Side-chain replacements in a minibinder against a HicB family protein

The target is a HicB family protein: MNTMTHKGYTARIEFDERDNIFVGRVLGLRVMISFHGETVAELHEAFAGAIEDFLSDCKEQGVKPEKPASGKLMLRVPPEVHGAALVAAQASGKSLNQWATEVIQRASRAY

The starting binder is: SRRRRRRRRFIARIEGEDVRVRTVQPGGDDEDEEDEVAEFLVRRAEYPAGISDEDLLRRVVEAGREEWRRER

Predicted complex (target, then binder):
Amino acid sequence: MNTMTHKGYTARIEFDERDNIFVGRVLGLRVMISFHGETVAELHEAFAGAIEDFLSDCKEQGVKPEKPASGKLMLRVPPEVHGAALVAAQASGKSLNQWATEVIQRASRAY
Amino acid sequence: SRRRRRRRRFIARIEGEDVRVRTVQPGGDDEDEEDEVAEFLVRRAEYPAGISDEDLLRRVVEAGREEWRRER
Repeated sequence: MNTMTHKGYTARIEFDERDNIFVGRVLGLRVMISFHGETVAELHEAFAGAIEDFLSDCKEQGVKPEKPASGKLMLRVPPEVHGAALVAAQASGKSLNQWATEVIQRASRAY
Repeated sequence: SRRRRRRRRFIARIEGEDVRVRTVQPGGDDEDEEDEVAEFLVRRAEYPAGISDEDLLRRVVEAGREEWRRER
């Protein structure tokens, strides 16, 4: 997966064949932030500019900027899935948080 | 120039029944050239009922890029 980071924000980079450009989109926020570039250098510059635009926009609107993921996650899963995770964690000698972290980490690297 | 237009940036945010869109066209490397900033409101009602917030924002930004493409 092609990603780029700036000030803790992560953007996904995709090639747009129609314009022969790379398009970046910031991940993990409720606001949509998009930028473009033809080269890696241009993409980094555009990304930095997009984050500055976003922070400036937040200041003008009097709102606090959304931060990158906090590390806190709340899930609603079927009871049988929850129970299986508890058992698996226990059998592995791990807390549910430790076990889930490893599972999520492994799965996140797969995309 | 075409290079400056290729660096256009978009911010879209849902504000009630509207999407506020801010676009920035960077002025370039010349210190005297200013960024061009524009803001628009796009009404949620212009899009299918039941559209998710994510899809709404994505389509609004994609529409903005489509207009930019046609102006080239």

All structures and binding changes here are computed predictions, not measurements.

Trial 1. The starting binder is the first reference. Its R13 touches target V31 and pairs with target D57, while its L57 rests on target M32. Do R to L at position 13 and L to I at position 57 together raise predicted affinity?

Prediction: No, they reduce it sharply. The variant cannot be placed reliably on the target. Losing the salt bridge may contribute, but neither replacement is tested alone.

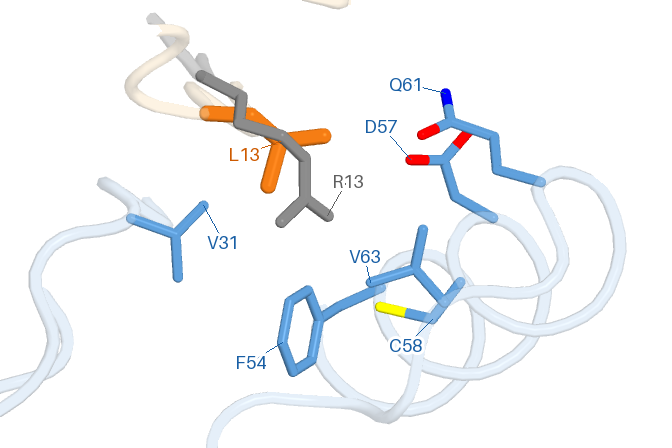
R to L at position 13 near target V31, F54 and D57, with the old side chain gray, the new one orange and target residues blue. In every panel, a dashed line is a polar contact in that particular model; a bond that most other predictions lack is treated as absent in the text.

Trial 2. Binder R20 forms a salt bridge with target D57 and touches target Q61. With R to Y at position 20, how does binding compare with the reference?

Prediction: Modelled binding is weaker. Tyrosine only grazes target D57, and binder R8 and E66 also lose contacts. This acidic site probably prefers a positive charge.

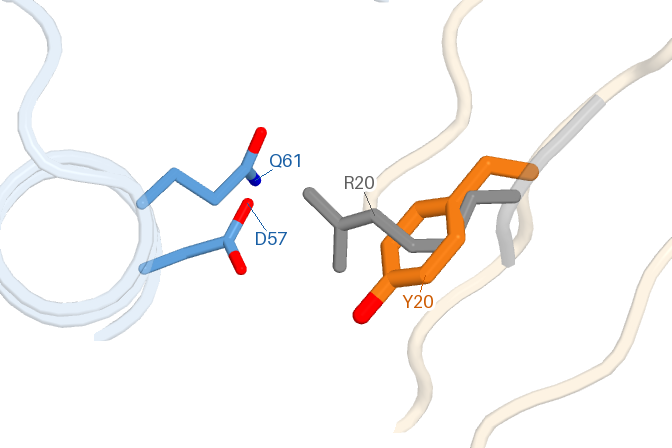
R to Y at position 20, beside target D57 and Q61.

Trial 3. Binder R9 lies against target F35, A46, G49 and A50 and pairs with target D53. Is R to K at position 9 predicted to strengthen or weaken binding?

Prediction: It should weaken it. Lysine keeps the salt bridge but loses target F35 and A46, and binder R8 loses a backbone hydrogen bond. Charge alone seems insufficient here.

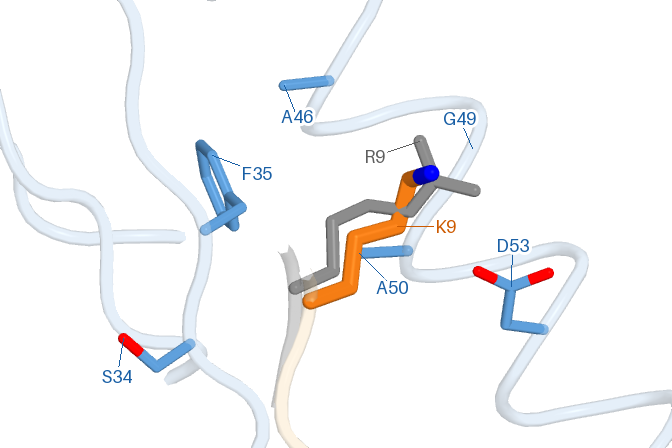
R to K at position 9, among target F35, A46, G49, A50 and D53.

Trial 4. Binder E39, in the third strand, sits near the like charges of target D57 and E60. Is E to P at position 39 a gain-of-affinity replacement?

Prediction: No, computed affinity falls. Proline removes the repulsion but makes no lasting target contact. It lacks a backbone amide hydrogen and may disturb the strand.

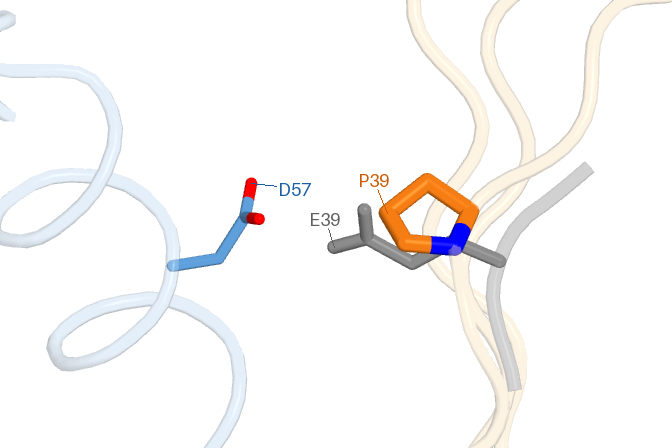
E to P at position 39, near target D57.

Trial 5. Binder R20 still meets target D57 and Q61. How does a variant with R to V at position 20 bind?

Prediction: It is expected to bind more weakly than the reference. Valine has no stable target contact. As with tyrosine, the missing salt bridge is the likely cost.

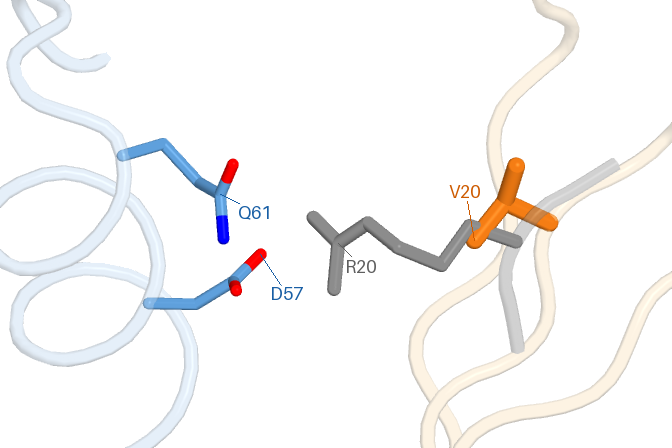
R to V at position 20, beside target D57 and Q61.

Trial 6. Binder R58, on the helix, only brushes target R25 and M32. Does R to E at position 58 strengthen or weaken predicted binding?

Prediction: It strengthens it. Glutamate forms a salt bridge with target R25, and exchanging a like charge for an opposite one probably explains the gain. Binder R65 and W68 also pick up target S34 and H36, respectively. This variant becomes the reference.

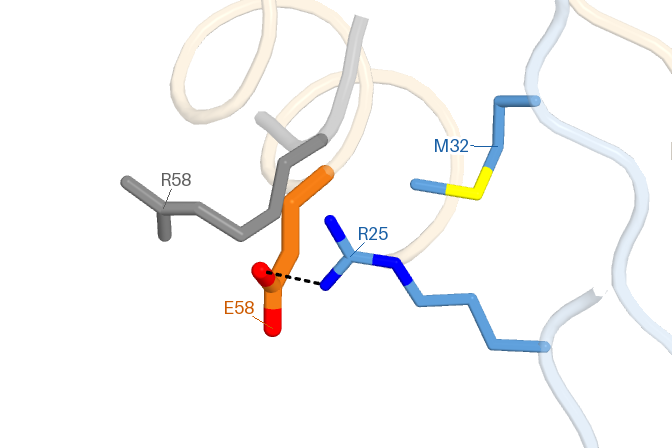
R to E at position 58, with target R25 and M32.

Trial 7. Binder F10, in the first strand, rests on target S34, and their backbones are hydrogen-bonded. Does F to T at position 10 improve affinity?

Prediction: No, modelled affinity is about the same. Threonine keeps the backbone bond but loses the packing. A new backbone pairing between binder R8 and target H36 may compensate. The reference keeps F10.

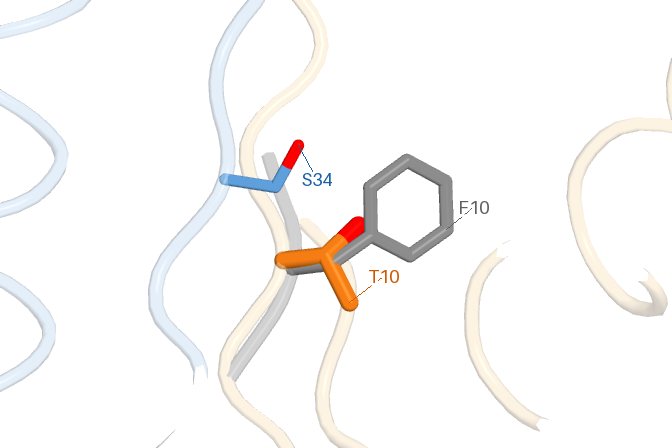
F to T at position 10, next to target S34.

Trial 8. Binder A12 shares a backbone hydrogen bond with target M32. How does binding compare after A to L at position 12?

Prediction: The variant should bind much as the reference does. Leucine keeps the bond and adds packing against target M32, perhaps offset by binder R20 losing target D57 and Q61. The reference keeps A12.

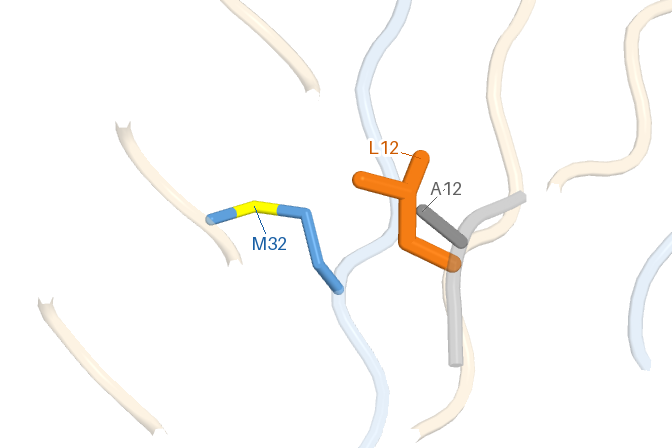
A to L at position 12, next to target M32.

Trial 9. Binder A12 again starts with only its backbone bond to target M32. Is A to T at position 12 expected to strengthen or weaken binding?

Prediction: It is expected to weaken it greatly. The backbone bond survives, while binder R9 loses target F35 and binder F10 and R65 lose side-chain contacts with target S34. Threonine's polar, branched shape may fit less well than alanine or leucine, but the contacts do not explain so large a drop.

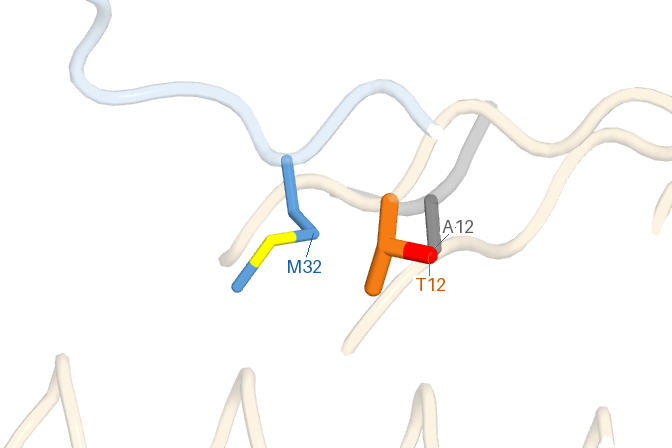
A to T at position 12, next to target M32.

Trial 10. Binder E58 and E62 form salt bridges with target R25 and R18, respectively. Do E to N at position 58 and E to W at position 62 bring a gain in affinity?

Prediction: No, computed affinity declines. Asparagine hydrogen-bonds to target R25, and tryptophan lies against target R18. Neutral contacts seem poorer substitutes for charge pairs, though the two effects cannot be separated.

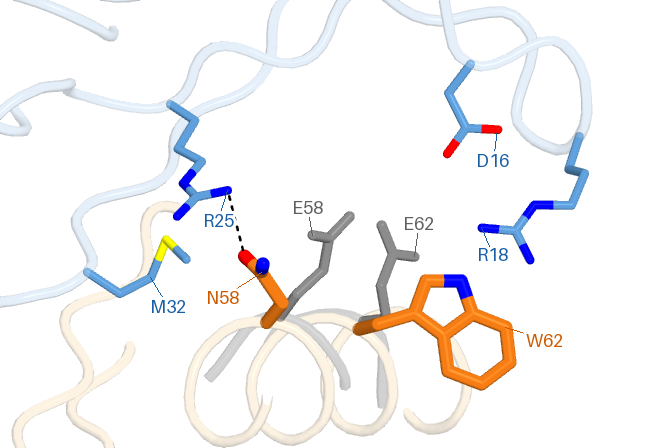
E to N at position 58 and E to W at position 62, near target R18 and R25.

Trial 11. In the current reference, which carries E58, binder R20 contacts target D57 and Q61. How does R to Y at position 20 affect binding in this setting?

Prediction: Modelled binding is again weaker. Tyrosine finds no consistent partner. New hydrogen bonds from binder R13 to target Q61 and binder R65 to target H36 apparently cannot replace the salt bridge.

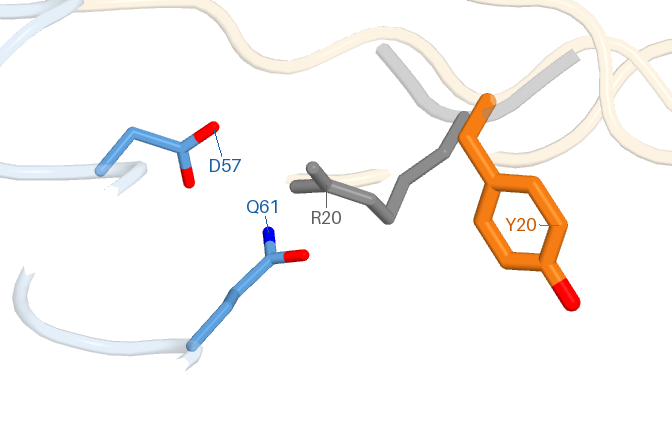
R to Y at position 20, with target D57 and Q61.

Trial 12. Binder F10 meets target S34 through both backbone and side chain. Is F to Y at position 10 predicted to strengthen or weaken binding?

Prediction: It should strengthen it. Tyrosine retains both contacts and adds packing and a hydrogen bond with target H36. The extra hydroxyl probably suits the polar histidine, and a new salt bridge from binder R6 to target E38 may help. This variant, with Y10 and E58, becomes the reference.

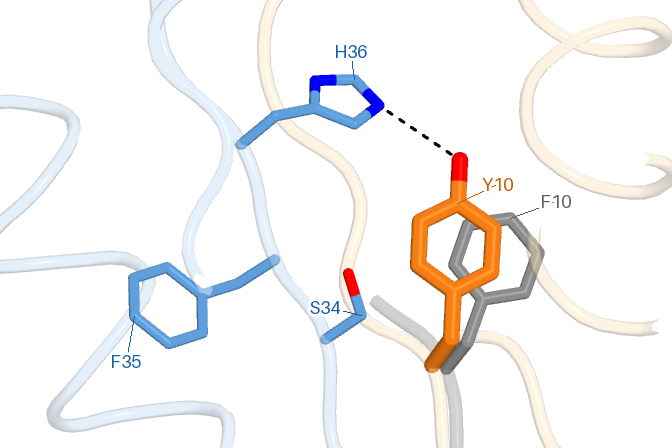
F to Y at position 10, alongside target S34, F35 and H36.

Trial 13. Binder W68, on the helix, covers target D19, I21 and H36. Is W to S at position 68 a gain-of-affinity replacement?

Prediction: No, it lowers predicted affinity. Serine holds no lasting contact, and binder R6 and R7 lose or change partners. It is probably too small to span the surface that tryptophan covers.

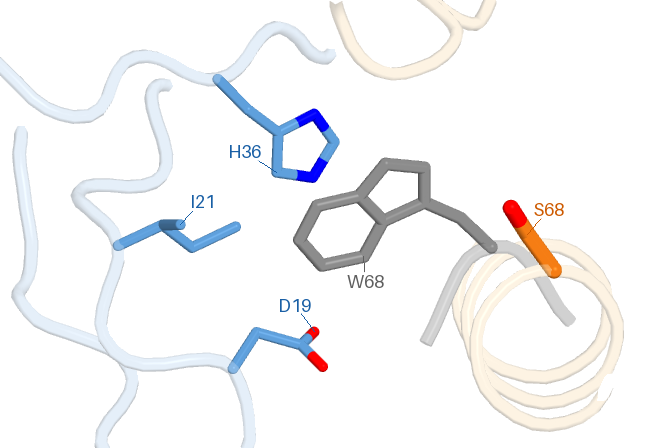
W to S at position 68, near target D19, I21 and H36.

Trial 14. Binder R8 lies against target H36 and pairs with its backbone. How does a variant with R to N at position 8 bind?

Prediction: It is expected to bind less tightly than the reference. Asparagine keeps both interactions, so the local contacts offer no explanation. The cost may lie nearby, where binder R7 loses target E42 and its salt bridge with target E45.

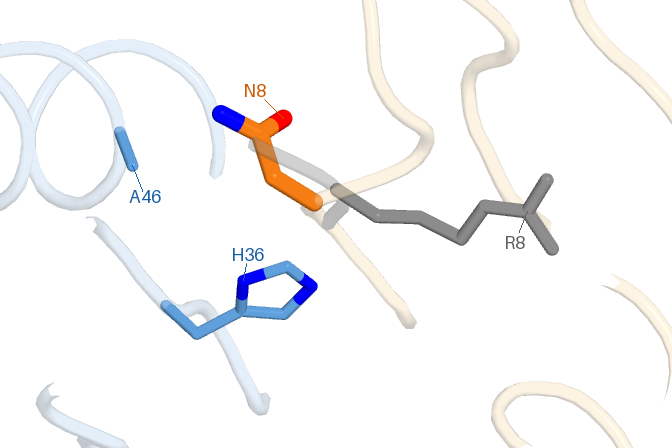
R to N at position 8, with target H36 and A46.

Trial 15. Binder W68 touches target D19, I21 and H36, and binder R72 holds that same aspartate by a salt bridge and a hydrogen bond. Do W to R at position 68 and R to N at position 72 strengthen or weaken binding?

Prediction: Together they weaken modelled binding. Neither new residue settles against the target, and binder Y10 loses its hydrogen bond to target H36. Trial 13 suggests that losing tryptophan contributes, but the share of position 72 is unknown.

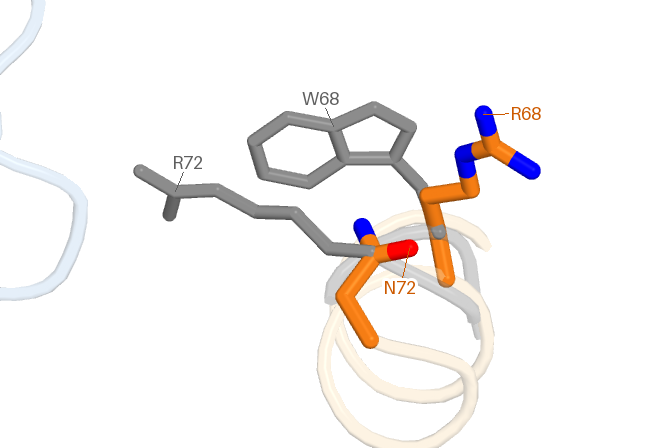
W to R at position 68 and R to N at position 72, with the old binder laid onto the new pose and no target residue close enough to draw.

Trial 16. Binder R7 touches target E42 and pairs with target E45, while binder I11 rests on target D53 and F54. Do R to S at position 7 and I to L at position 11 raise affinity?

Prediction: Yes, computed affinity improves. Serine only skims target H36 and G37, while leucine nestles against target V31, F54 and D57. Leucine may fit this partly hydrophobic patch better, but neither replacement can be credited alone. Both are carried forward.

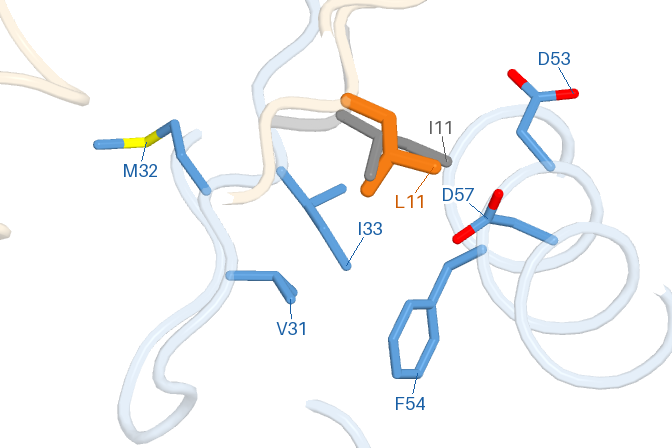
I to L at position 11, among target V31, D53, F54 and D57.

The best design of the series carries S7, Y10, L11 and E58, and its predicted binding is far stronger than that of the starting binder: SRRRRRSRRYLARIEGEDVRVRTVQPGGDDEDEEDEVAEFLVRRAEYPAGISDEDLLERVVEAGREEWRRER

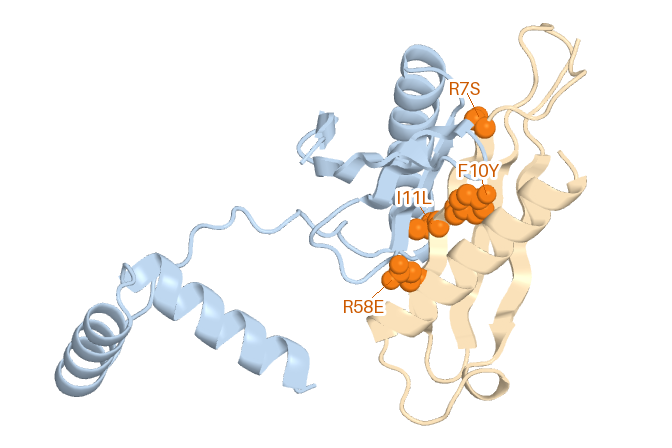
The final complex, with the target pale blue, the binder pale orange and side chains that differ from the start as orange spheres.

The predictions favor a binder strand whose positions 8, 10 and 12 pair with the backbone of target H36, S34 and M32. Along that strand they prefer arginine at 8 and 9, tyrosine at 10, and alanine or leucine at 12. Leucine at 11, facing target V31 and F54, is favored in combination with serine at 7.

Around the strand, they favor complementary charges: binder arginines at 13 and 20 facing target D57, and glutamate at 58 facing target R25. The preferred helix keeps L57 and V61 against target M32, and a bulky tryptophan at 68 over target D19, I21 and H36. The predictions argue against neutral residues at binder position 20, proline at 39, threonine at 12 and a small side chain at 68.